# Mutations in a minibinder against a Chryseobacterium DUF6705 family protein

The target was a DUF6705 family protein from Chryseobacterium, or possibly one domain of it.

Target sequence: MKKILIIELLDYVGTWNNKIITITFKKITNKYDTTFKHYRDYLIGKFIVKDSNGNILFDNTNLSDDQAKIEGVSFRKYGTKYSLIYIDPDLCHMTGSARISFTDATKTKLEWKYSQDNDWVENECFYHGLPYSQRPEPLPSNIILTRQ

Starting minibinder: MIKNRRGNFTESEFTTAIKAFVLRLILEMEDLFEDDDVDDEAKGKYMDGYTSQIEYQAKVFGMSVEELKKELKEFLKKNSVNKGSDLFMDILNR

Computed backbone of the complex, before any changes:
């Protein structure tokens, strides 16, 4: 598989810091993109995070597709990595960017690399004055996700 | 709605939409320039397209191009250390 990143993902699961995340990806096909004035294919993502006791820490799996908090860039024919945007209106528009890629040709394991933007936080935000370590962490920085 | 001064967007919707637009363009440009199979001519054509999108996006937000560029530059101050944000700033300064 040289340079094709075509992702038809359903559920991927990973763990970090004694938390378990399940990310459900869905491919949206042939949707008109008013920003680029053309039709495009892209992924959306919805996730649930639980602690080691099964308590739900974050859950946006019930959102409509148009409200998904994770949205990818346009697919390119030859890309091996795929970039995604996270924006969370419920966490003061917390933002971040992720890049995903399959670890090998079996496409059962997905490398997840995520960077949270901590520099643009509104003064009225409930975590504005907190150091990074005390702010919400809805998504892991670097893990391997396993297809269910 | 309360101060819907950017087209049909509330303040929260506008904040989400502008952040999404900025991050999307940054990531599109980073991915474009990391892709060794896209030659320089094709990269140039994509960059021309991104440059054109500023004007269209201003219409979507109900803003002038100058107002949108100002908002976008403020957001990019926090991301100026990577390739995509440098490329985006170049577009905004044209």
């Amino acid at each position: 598989m040289k340079k094709i990143l075509i992702i038809e993902l359903l559920d991927y699961v990973g763990t970090w810091n004694n938390k378990i995340i399940t990310i459900t990806f869905k491919k949206i096909t042939n949707k008109y993109d008013t920003t680029f004035k053309h039709y495009r294919d892209y992924l959306i993502g919805k996730f649930i995070v639980k602690d080691s006791n099964g308590n739900i820490l974050f859950d946006n799996t019930n959102l409509s597709d148009d409200q998904a908090k994770i949205e990818g860039v346009s697919f390119r024919k030859y890309g091996t990595k795929y970039s995604l945007i996270y924006i969370d209106p419920d966490l003061c528009h917390m933002t971040g960017s992720a890049r995903i890629s399959f670890t090998d040709a079996t496409k059962t394991k997905l490398e997840w690399k995520y960077s949270q933007d901590n520099d643009w936080v509104e003064n009225e935000c409930f975590y504005h004055g907190l150091p990074y370590s005390q702010r919400p962490e809805p998504l892991p920085s670097n893990i391997i996700l396993t297809r269910q | 709605m309360i101060k819907n001064r950017r087209g049909n967007f509330t303040e929260s919707e506008f904040t989400t939409a502008i952040k999404a637009f900025v991050l999307r363009l940054i990531l599109e440009m980073e991915d474009l320039f990391e892709d060794d199979d896209v030659d320089d001519e094709a990269k140039g054509k994509y960059m021309d397209g991104y440059t054109s999108q500023i004007e269209y996006q201003a219409k979507v937000f109900g803003m002038s191009v100058e107002e949108l560029k100002k908002e976008l530059k403020e957001f990019l101050k926090k991301n100026s250390v990577n390739k995509g944000s440098d490329l985006f700033m170049d577009i905004l300064n044209r």

All structures and binding changes were computed, not measured, and reflect a model's assessment of each variant's interface.

## 1. Val60Gln

Val60Gln was annotated as a probably neutral change in binding. Neither valine nor glutamine at this helix 2 position touched the target consistently. On helix 1, the binder's Asp31 and Glu34 gained salt bridges to target Arg76, while Asp31 lost its hydrogen bond to target Ser83. The starting design remained the parent.

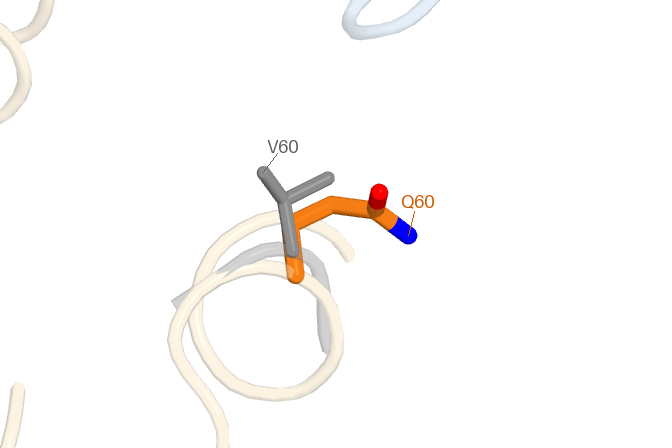
Val60Gln, with the old side chain gray and the new one orange; target residues, blue in the close-ups, are too distant to appear here. In every panel, a dashed line is a polar contact in that particular model; a bond that most other predictions lack is treated as absent in the text.

## 2. Lys78Arg

Upon Lys78Arg, the complex was predicted to form about as readily as before. Lys78, on helix 3, had rested against target Trp120, whereas arginine only grazed Trp120 and Asp119. The binder's neighboring Asn79 gained a hydrogen bond to Trp120, possibly offsetting the lost packing. The mutation was not kept.

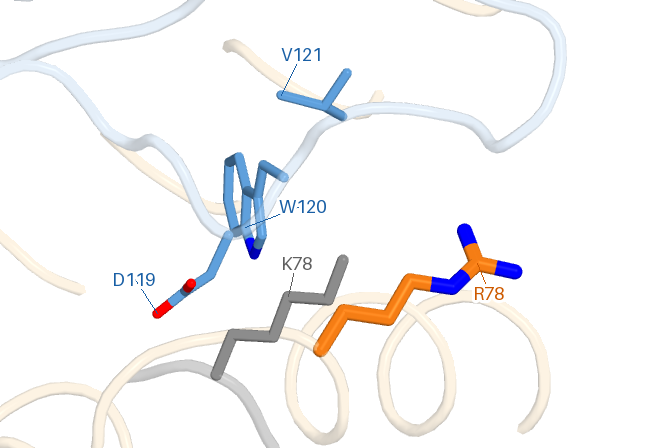
Lys78Arg beside target Asp119, Trp120 and Val121.

## 3. Ser12His/Gln53Gly/Glu74Arg

Ser12His/Gln53Gly/Glu74Arg likely made the binder neither tighter nor looser. On helix 1, His12 preserved the serine's hydrogen bonding to target His93 and added packing against it. On helix 2, Gly53 gave up the glutamine's packing on target Thr35 and Phe36 and its hydrogen bond to the Phe36 backbone. Binder position 74 had no stable contact in either form. Gains and losses may have cancelled, and the parent stayed.

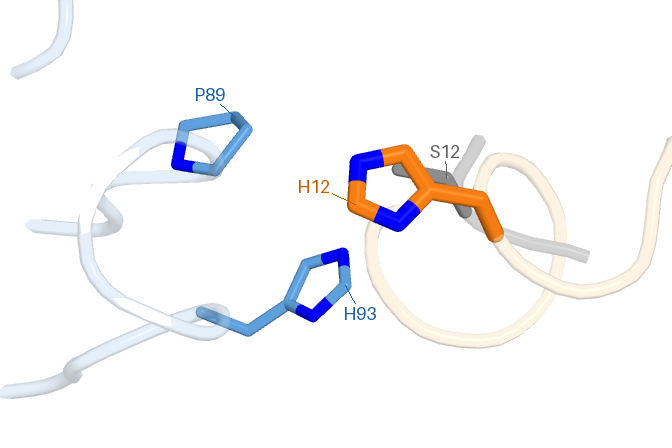
Ser12His beside target Pro89 and His93.

## 4. Arg24Tyr/Glu28Leu/Asp48Lys

The complex bearing Arg24Tyr/Glu28Leu/Asp48Lys was predicted to be far looser than the parent's. The mutant could not be placed reliably on the target, so its contacts were unknown. In the parent, Arg24 on helix 1 had formed a salt bridge with target Asp33, and Glu28 had hydrogen-bonded to the backbone of target Ser74. Tyrosine lacks the charge for the first and leucine the polar group for the second, which may explain the result; Asp48 had no consistent contact to lose. The set was discarded.

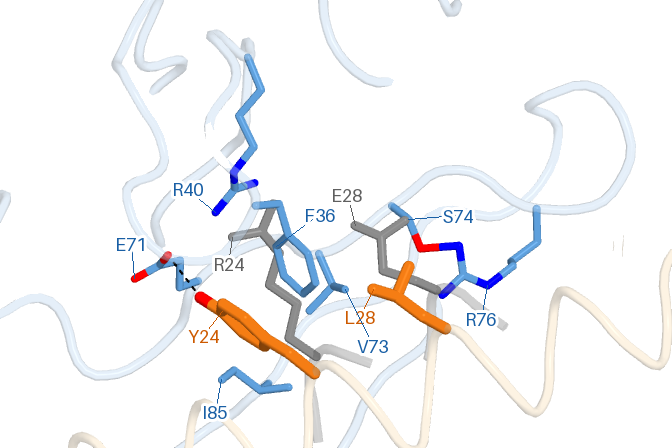
Arg24Tyr and Glu28Leu near target Phe36, Arg40, Val73 and Ser74.

## 5. Leu27Phe

Checked in silico, Leu27Phe looked like a downgrade. Leu27, on helix 1, had lain across the target's strand residues Ser83, Ile85 and Ser97. Phenylalanine kept these contacts and reached target Val73, but the binder's Glu28 lost its packing on Val73 and Asp31 its hydrogen bond to Ser83. The larger ring may have crowded its neighbors, and leucine was retained.

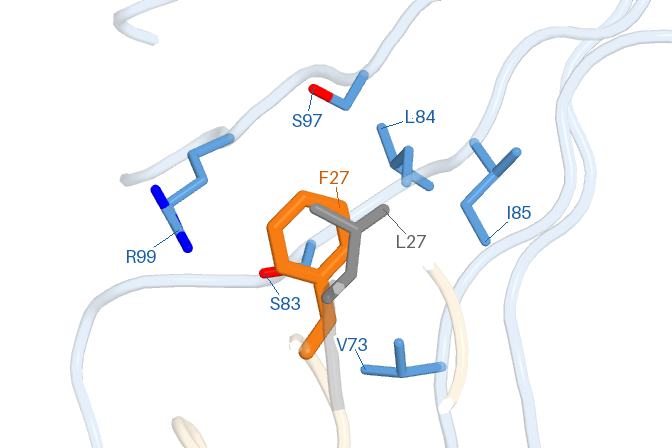
Leu27Phe near target Val73, Ser83, Ile85 and Ser97.

## 6. Leu23Asn/Glu28Trp/Tyr56Leu

Leu23Asn/Glu28Trp/Tyr56Leu was annotated as probably a much worse binder. No trustworthy arrangement of the complex emerged. Leu23, on helix 1, had covered target Ile85 and Thr95, a surface likely to suit asparagine poorly. The set also replaced the binder's hydrogen-bonding Glu28 with a bulky ring and removed Tyr56, which had leaned on target Lys37 from helix 2. Their effects could not be separated, and none was kept.

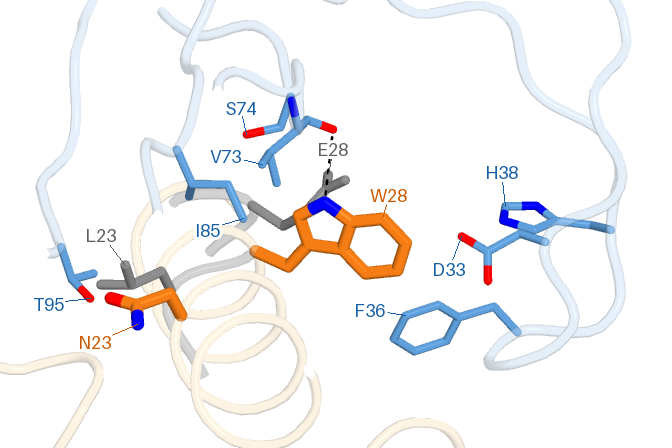
Glu28Trp and Leu23Asn near target Val73, Ser74, Ile85 and Thr95.

## 7. Ala20Arg

Upon Ala20Arg, the complex was predicted to form more readily. Ala20, on helix 1, had only brushed target Ile85 and Ile87. Arginine reached far enough to form salt bridges with target Asp33 and Glu71 and a hydrogen bond to Thr35. Pairing with these acids apparently outweighed both the like charge of nearby target Arg40 and the loss of the salt bridge from binder Glu30 to target Arg99. This mutant became the parent.

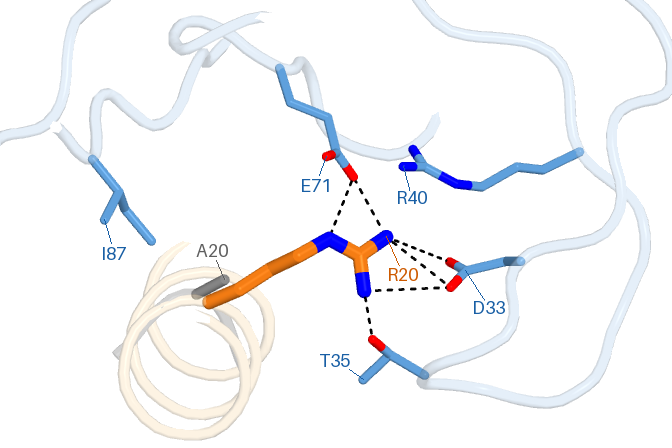
Ala20Arg among target Asp33, Thr35, Arg40, Glu71 and Ile87.

## 8. Arg20Ala/Leu23Lys/Gln53Asn

Arg20Ala/Leu23Lys/Gln53Asn likely left binding about as tight as the new parent's. Restoring alanine removed the salt bridges to target Asp33 and Glu71. Lys23, however, kept the leucine's packing on target Ile85 and Thr95, extended to Trp120, and added a hydrogen bond to Ser97 and a salt bridge to Asp117. Asn53 still touched target Phe36 and hydrogen-bonded to the Thr35 backbone. These additions may have compensated for the arginine, but the parent was unchanged.

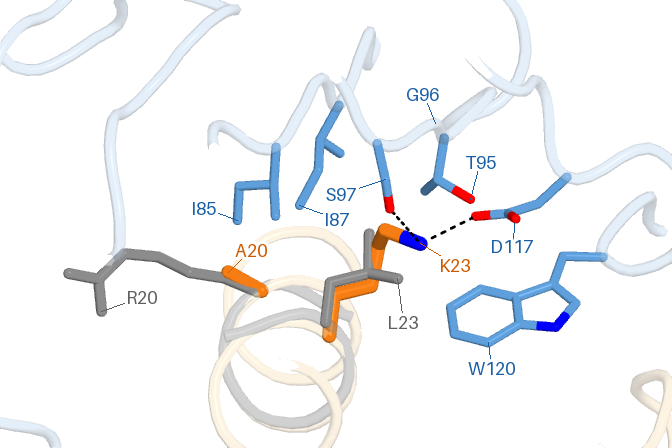
Leu23Lys and Arg20Ala near target Ile85, Thr95, Ser97, Asp117 and Trp120.

## 9. Gln53Gly/Tyr56Asn/Val60Gln

The complex bearing Gln53Gly/Tyr56Asn/Val60Gln was likely tighter than the parent's. Gly53 surrendered most of its contact with target Phe36, but Asn56 kept the tyrosine's contact with target Lys37 and added a hydrogen bond to the Thr35 backbone. Gln60 now hydrogen-bonded to target Thr34 and Thr35, and the binder's unchanged Gln57 also bonded to Thr35.

Val60Gln alone had been neutral in the starting design, so smaller residues at 53 and 56 may have let helix 2 settle closer to this threonine-bearing loop. No single mutation could be credited, and all three were carried forward with Arg20.

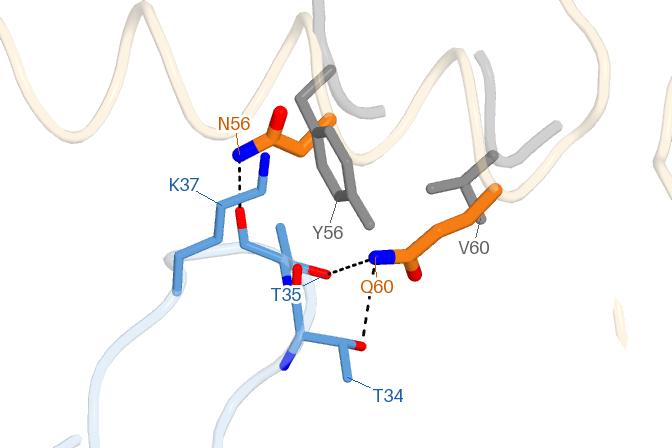
Tyr56Asn and Val60Gln beside target Thr34, Thr35 and Lys37.

## 10. Arg24Glu

Evaluated in silico, Arg24Glu appeared to weaken binding. Arg24 had formed a salt bridge with target Asp33, hydrogen-bonded to Ser74 and packed against Phe36 and Arg40. Glutamate lost these contacts and placed a negative charge near Asp33. Despite the adjacent target Arg40, the site seemed to prefer a positive side chain, and arginine stayed.

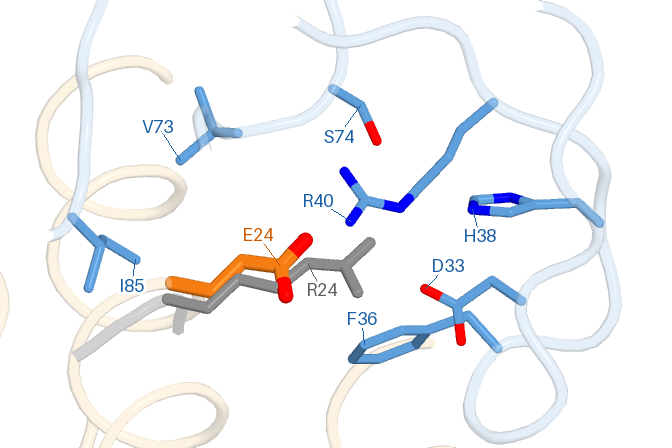
Arg24Glu near target Asp33, Phe36, Arg40 and Ser74.

## 11. Leu25Gly/Glu28Val/Asp31Asn

Leu25Gly/Glu28Val/Asp31Asn was annotated as probably a far weaker binder. Gly25 lost the leucine's packing on target Phe36, and glycine also tends to destabilize helices. Val28 scarcely reached target Val73 and lost the hydrogen bond to the Ser74 backbone. Asn31 lay against target Arg76, without the aspartate's salt bridge to Arg99 or hydrogen bond to Ser83. These losses along helix 1 probably accumulated, and the set was dropped.

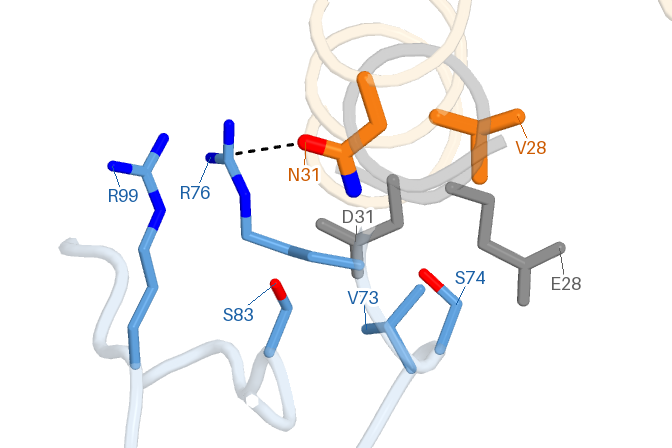
Asp31Asn and Glu28Val near target Val73, Ser74, Arg76, Ser83 and Arg99.

## 12. Asn79Ile

Upon Asn79Ile, the complex was expected to form as readily as the parent's. Both side chains at this binder loop position packed against target Trp120, so added hydrophobicity brought no evident benefit. The binder's Phe75 lost a backbone hydrogen bond to Trp120, while its Lys19 gained contact with target Thr95. Asparagine was retained.

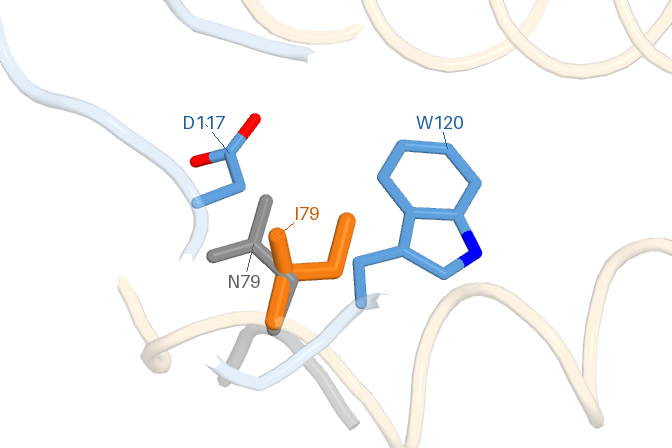
Asn79Ile beside target Asp117 and Trp120.

## 13. Phe75Tyr

Phe75Tyr likely neither tightened nor loosened binding. On helix 3, tyrosine reproduced the phenylalanine's packing and backbone hydrogen bond with target Trp120. Its hydroxyl found no target partner, suggesting that either ring served equally well. The parent was kept.

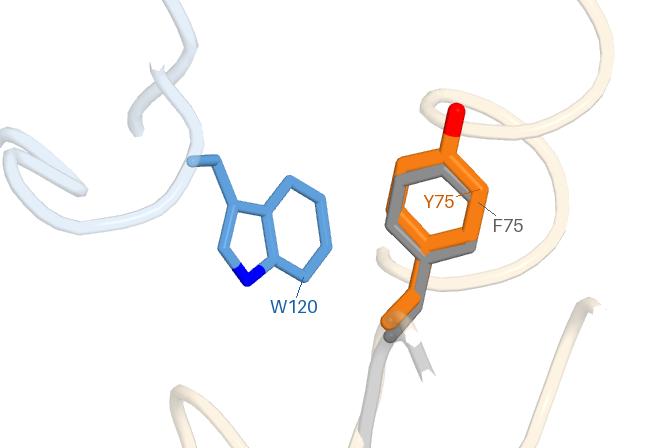
Phe75Tyr beside target Trp120.

## 14. Arg24His

The complex bearing Arg24His was likely looser than the parent's. Histidine packed only against target Val73, losing the salt bridge to Asp33 and the hydrogen bond to Ser74. Being shorter and mostly uncharged, it probably could not supply the reach and positive charge that glutamate had also lacked. Arg24 remained.

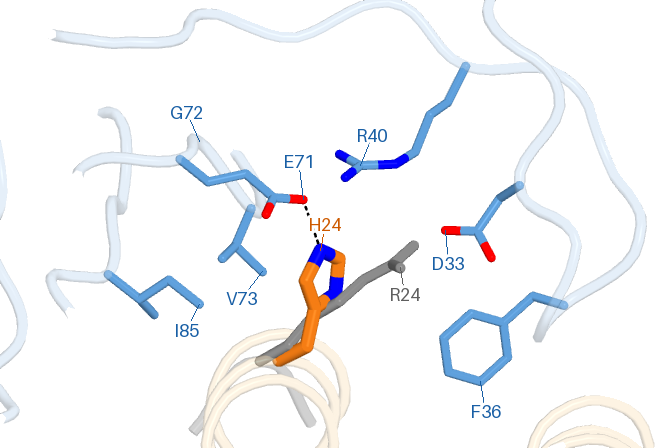
Arg24His near target Asp33, Phe36, Arg40 and Val73.

## 15. Leu25Gln/Asn56Asp/Lys78Asn

Checked computationally, Leu25Gln/Asn56Asp/Lys78Asn looked like a large downgrade. Gln25 still touched target Phe36, though with a more polar side chain, and Asn78 largely withdrew from target Trp120. Asp56 gained a salt bridge to target Lys37 but lost the hydrogen bond to the Thr35 backbone, and the binder's Gln60 no longer bonded to target Thr34. The new charge pair apparently could not make up for the combined losses, and the set was rejected.

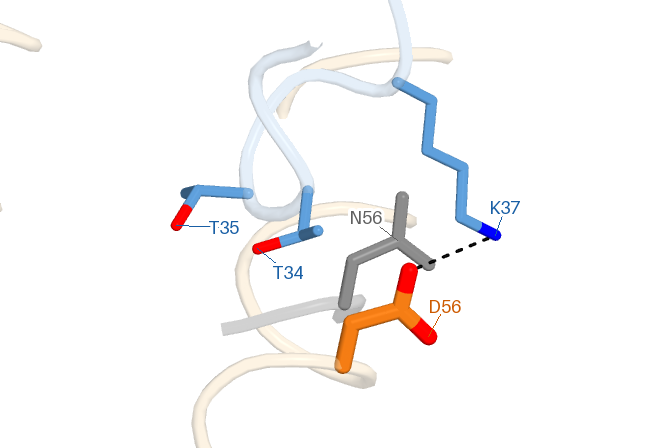
Asn56Asp beside target Thr34, Thr35 and Lys37.

## 16. Leu23Tyr/Arg24Trp/Lys78His

Leu23Tyr/Arg24Trp/Lys78His was annotated as probably binding much more weakly. Tyr23 retained packing on target Ile85 and Thr95 and hydrogen-bonded to Asp117, while His78 stayed against target Trp120. Trp24 packed on target Phe36, Arg40 and Val73 but lost the polar links to Asp33 and Ser74. The binder's Lys19 also left Trp120, gaining a salt bridge to target Asp119. Given the single substitutions at 24, losing arginine plausibly contributed, although it need not explain the whole decline. Nothing was carried forward.

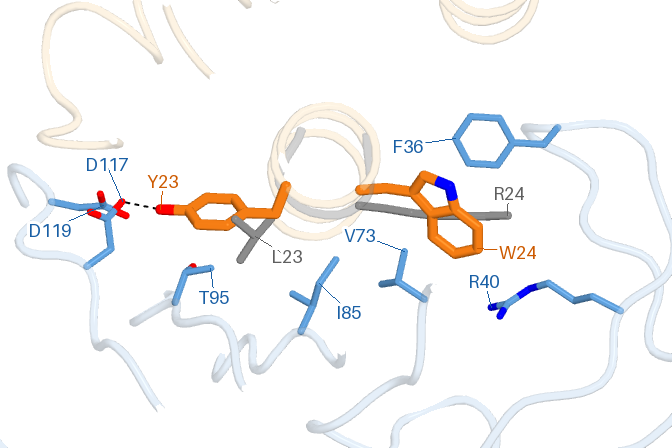
Arg24Trp and Leu23Tyr near target Phe36, Arg40, Ile85, Thr95 and Asp117.

## 17. Ser12Tyr/Gly53Met/Lys78Val

Upon Ser12Tyr/Gly53Met/Lys78Val, the complex was predicted to form far less readily. Tyr12 packed against target His93 without the hydrogen bonding that serine and histidine had provided. Met53 restored contact with target Phe36, but Val78 hardly reached target Trp120, and the binder's Phe75 lost its packing there too. Weakened contacts at His93 and Trp120 may have acted together. The parent was retained.

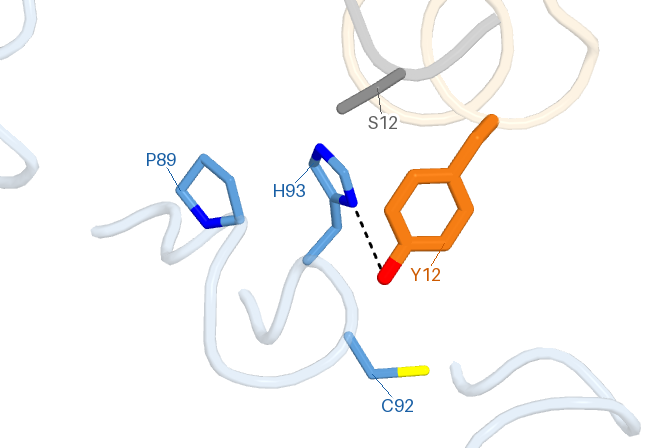
Ser12Tyr beside target Pro89, Cys92 and His93.

## 18. Ser12Asn/Phe21Ala/Leu23Ala

Ser12Asn/Phe21Ala/Leu23Ala likely made the binder far looser. Asn12 kept a hydrogen bond to target His93 but lost the one involving the backbone. Ala21 gave up the phenylalanine's packing on target Thr35 and Phe36, and Ala23 left Thr95 and only skimmed Ile85. Stripping hydrophobic bulk from helix 1 was a plausible cause, though it was not isolated. The set was not adopted.

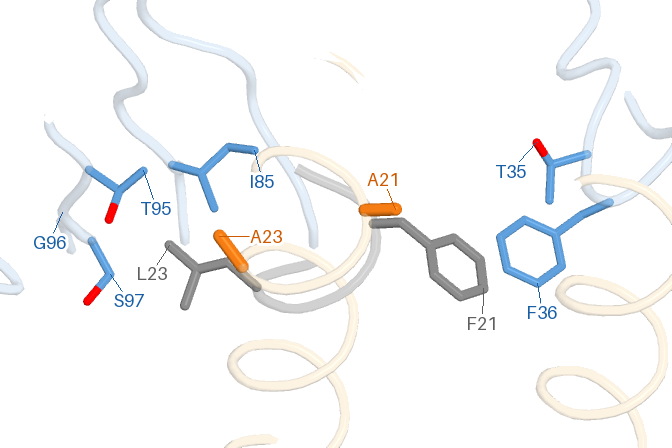
Leu23Ala and Phe21Ala near target Thr35, Phe36, Ile85 and Thr95.

## The best design and the target's preferences

The best design was mutant 9, carrying Ala20Arg/Gln53Gly/Tyr56Asn/Val60Gln. Its interface was modelled with confidence, and it was predicted to bind far better than the starting design.

Final sequence: MIKNRRGNFTESEFTTAIKRFVLRLILEMEDLFEDDDVDDEAKGKYMDGYTSGIENQAKQFGMSVEELKKELKEFLKKNSVNKGSDLFMDILNR

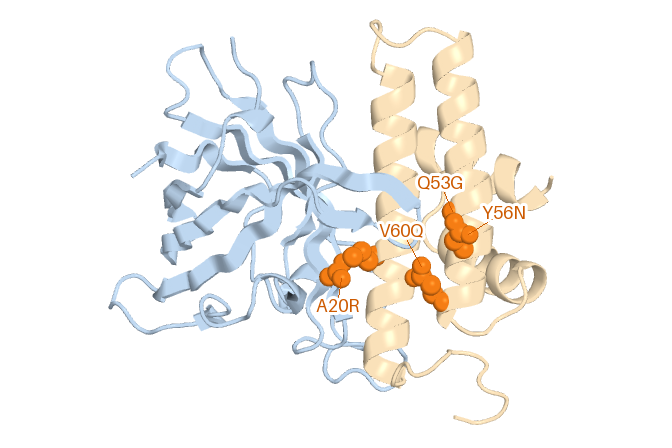
The final complex, with the target pale blue, the binder pale orange and the side chains that differ from the start as orange spheres.

The predictions favored a helix 1 whose charges complemented the target's: arginines at binder positions 20 and 24, facing target Glu71 and Asp33. Every mutant that replaced Arg24 fared worse. Glu28 and Asp31 met target Ser74 and Arg99 and appeared worth preserving, although they were changed only in combinations.

Among these charges, the models favored hydrophobic packing, with binder Phe21 and Leu25 on target Phe36, and Leu23 and Leu27 on the strand surface around target Ile85. Leucine suited position 27 better than phenylalanine, and position 23 tolerated lysine in one combination. On helix 2, the preferred set was Gly53 with the amides Asn56 and Gln60, which hydrogen-bonded to the target's Thr34–Thr35 loop.

Elsewhere, the predictions supported serine or histidine at binder position 12 for hydrogen bonding to target His93, and, near target Trp120, phenylalanine or tyrosine at 75 and a long basic residue at 78. They argued against an acidic or aromatic residue at 24, extra bulk at 27, and combinations that shortened the hydrophobic side chains of helix 1 or broke the hydrogen bonds to the target's threonine loop.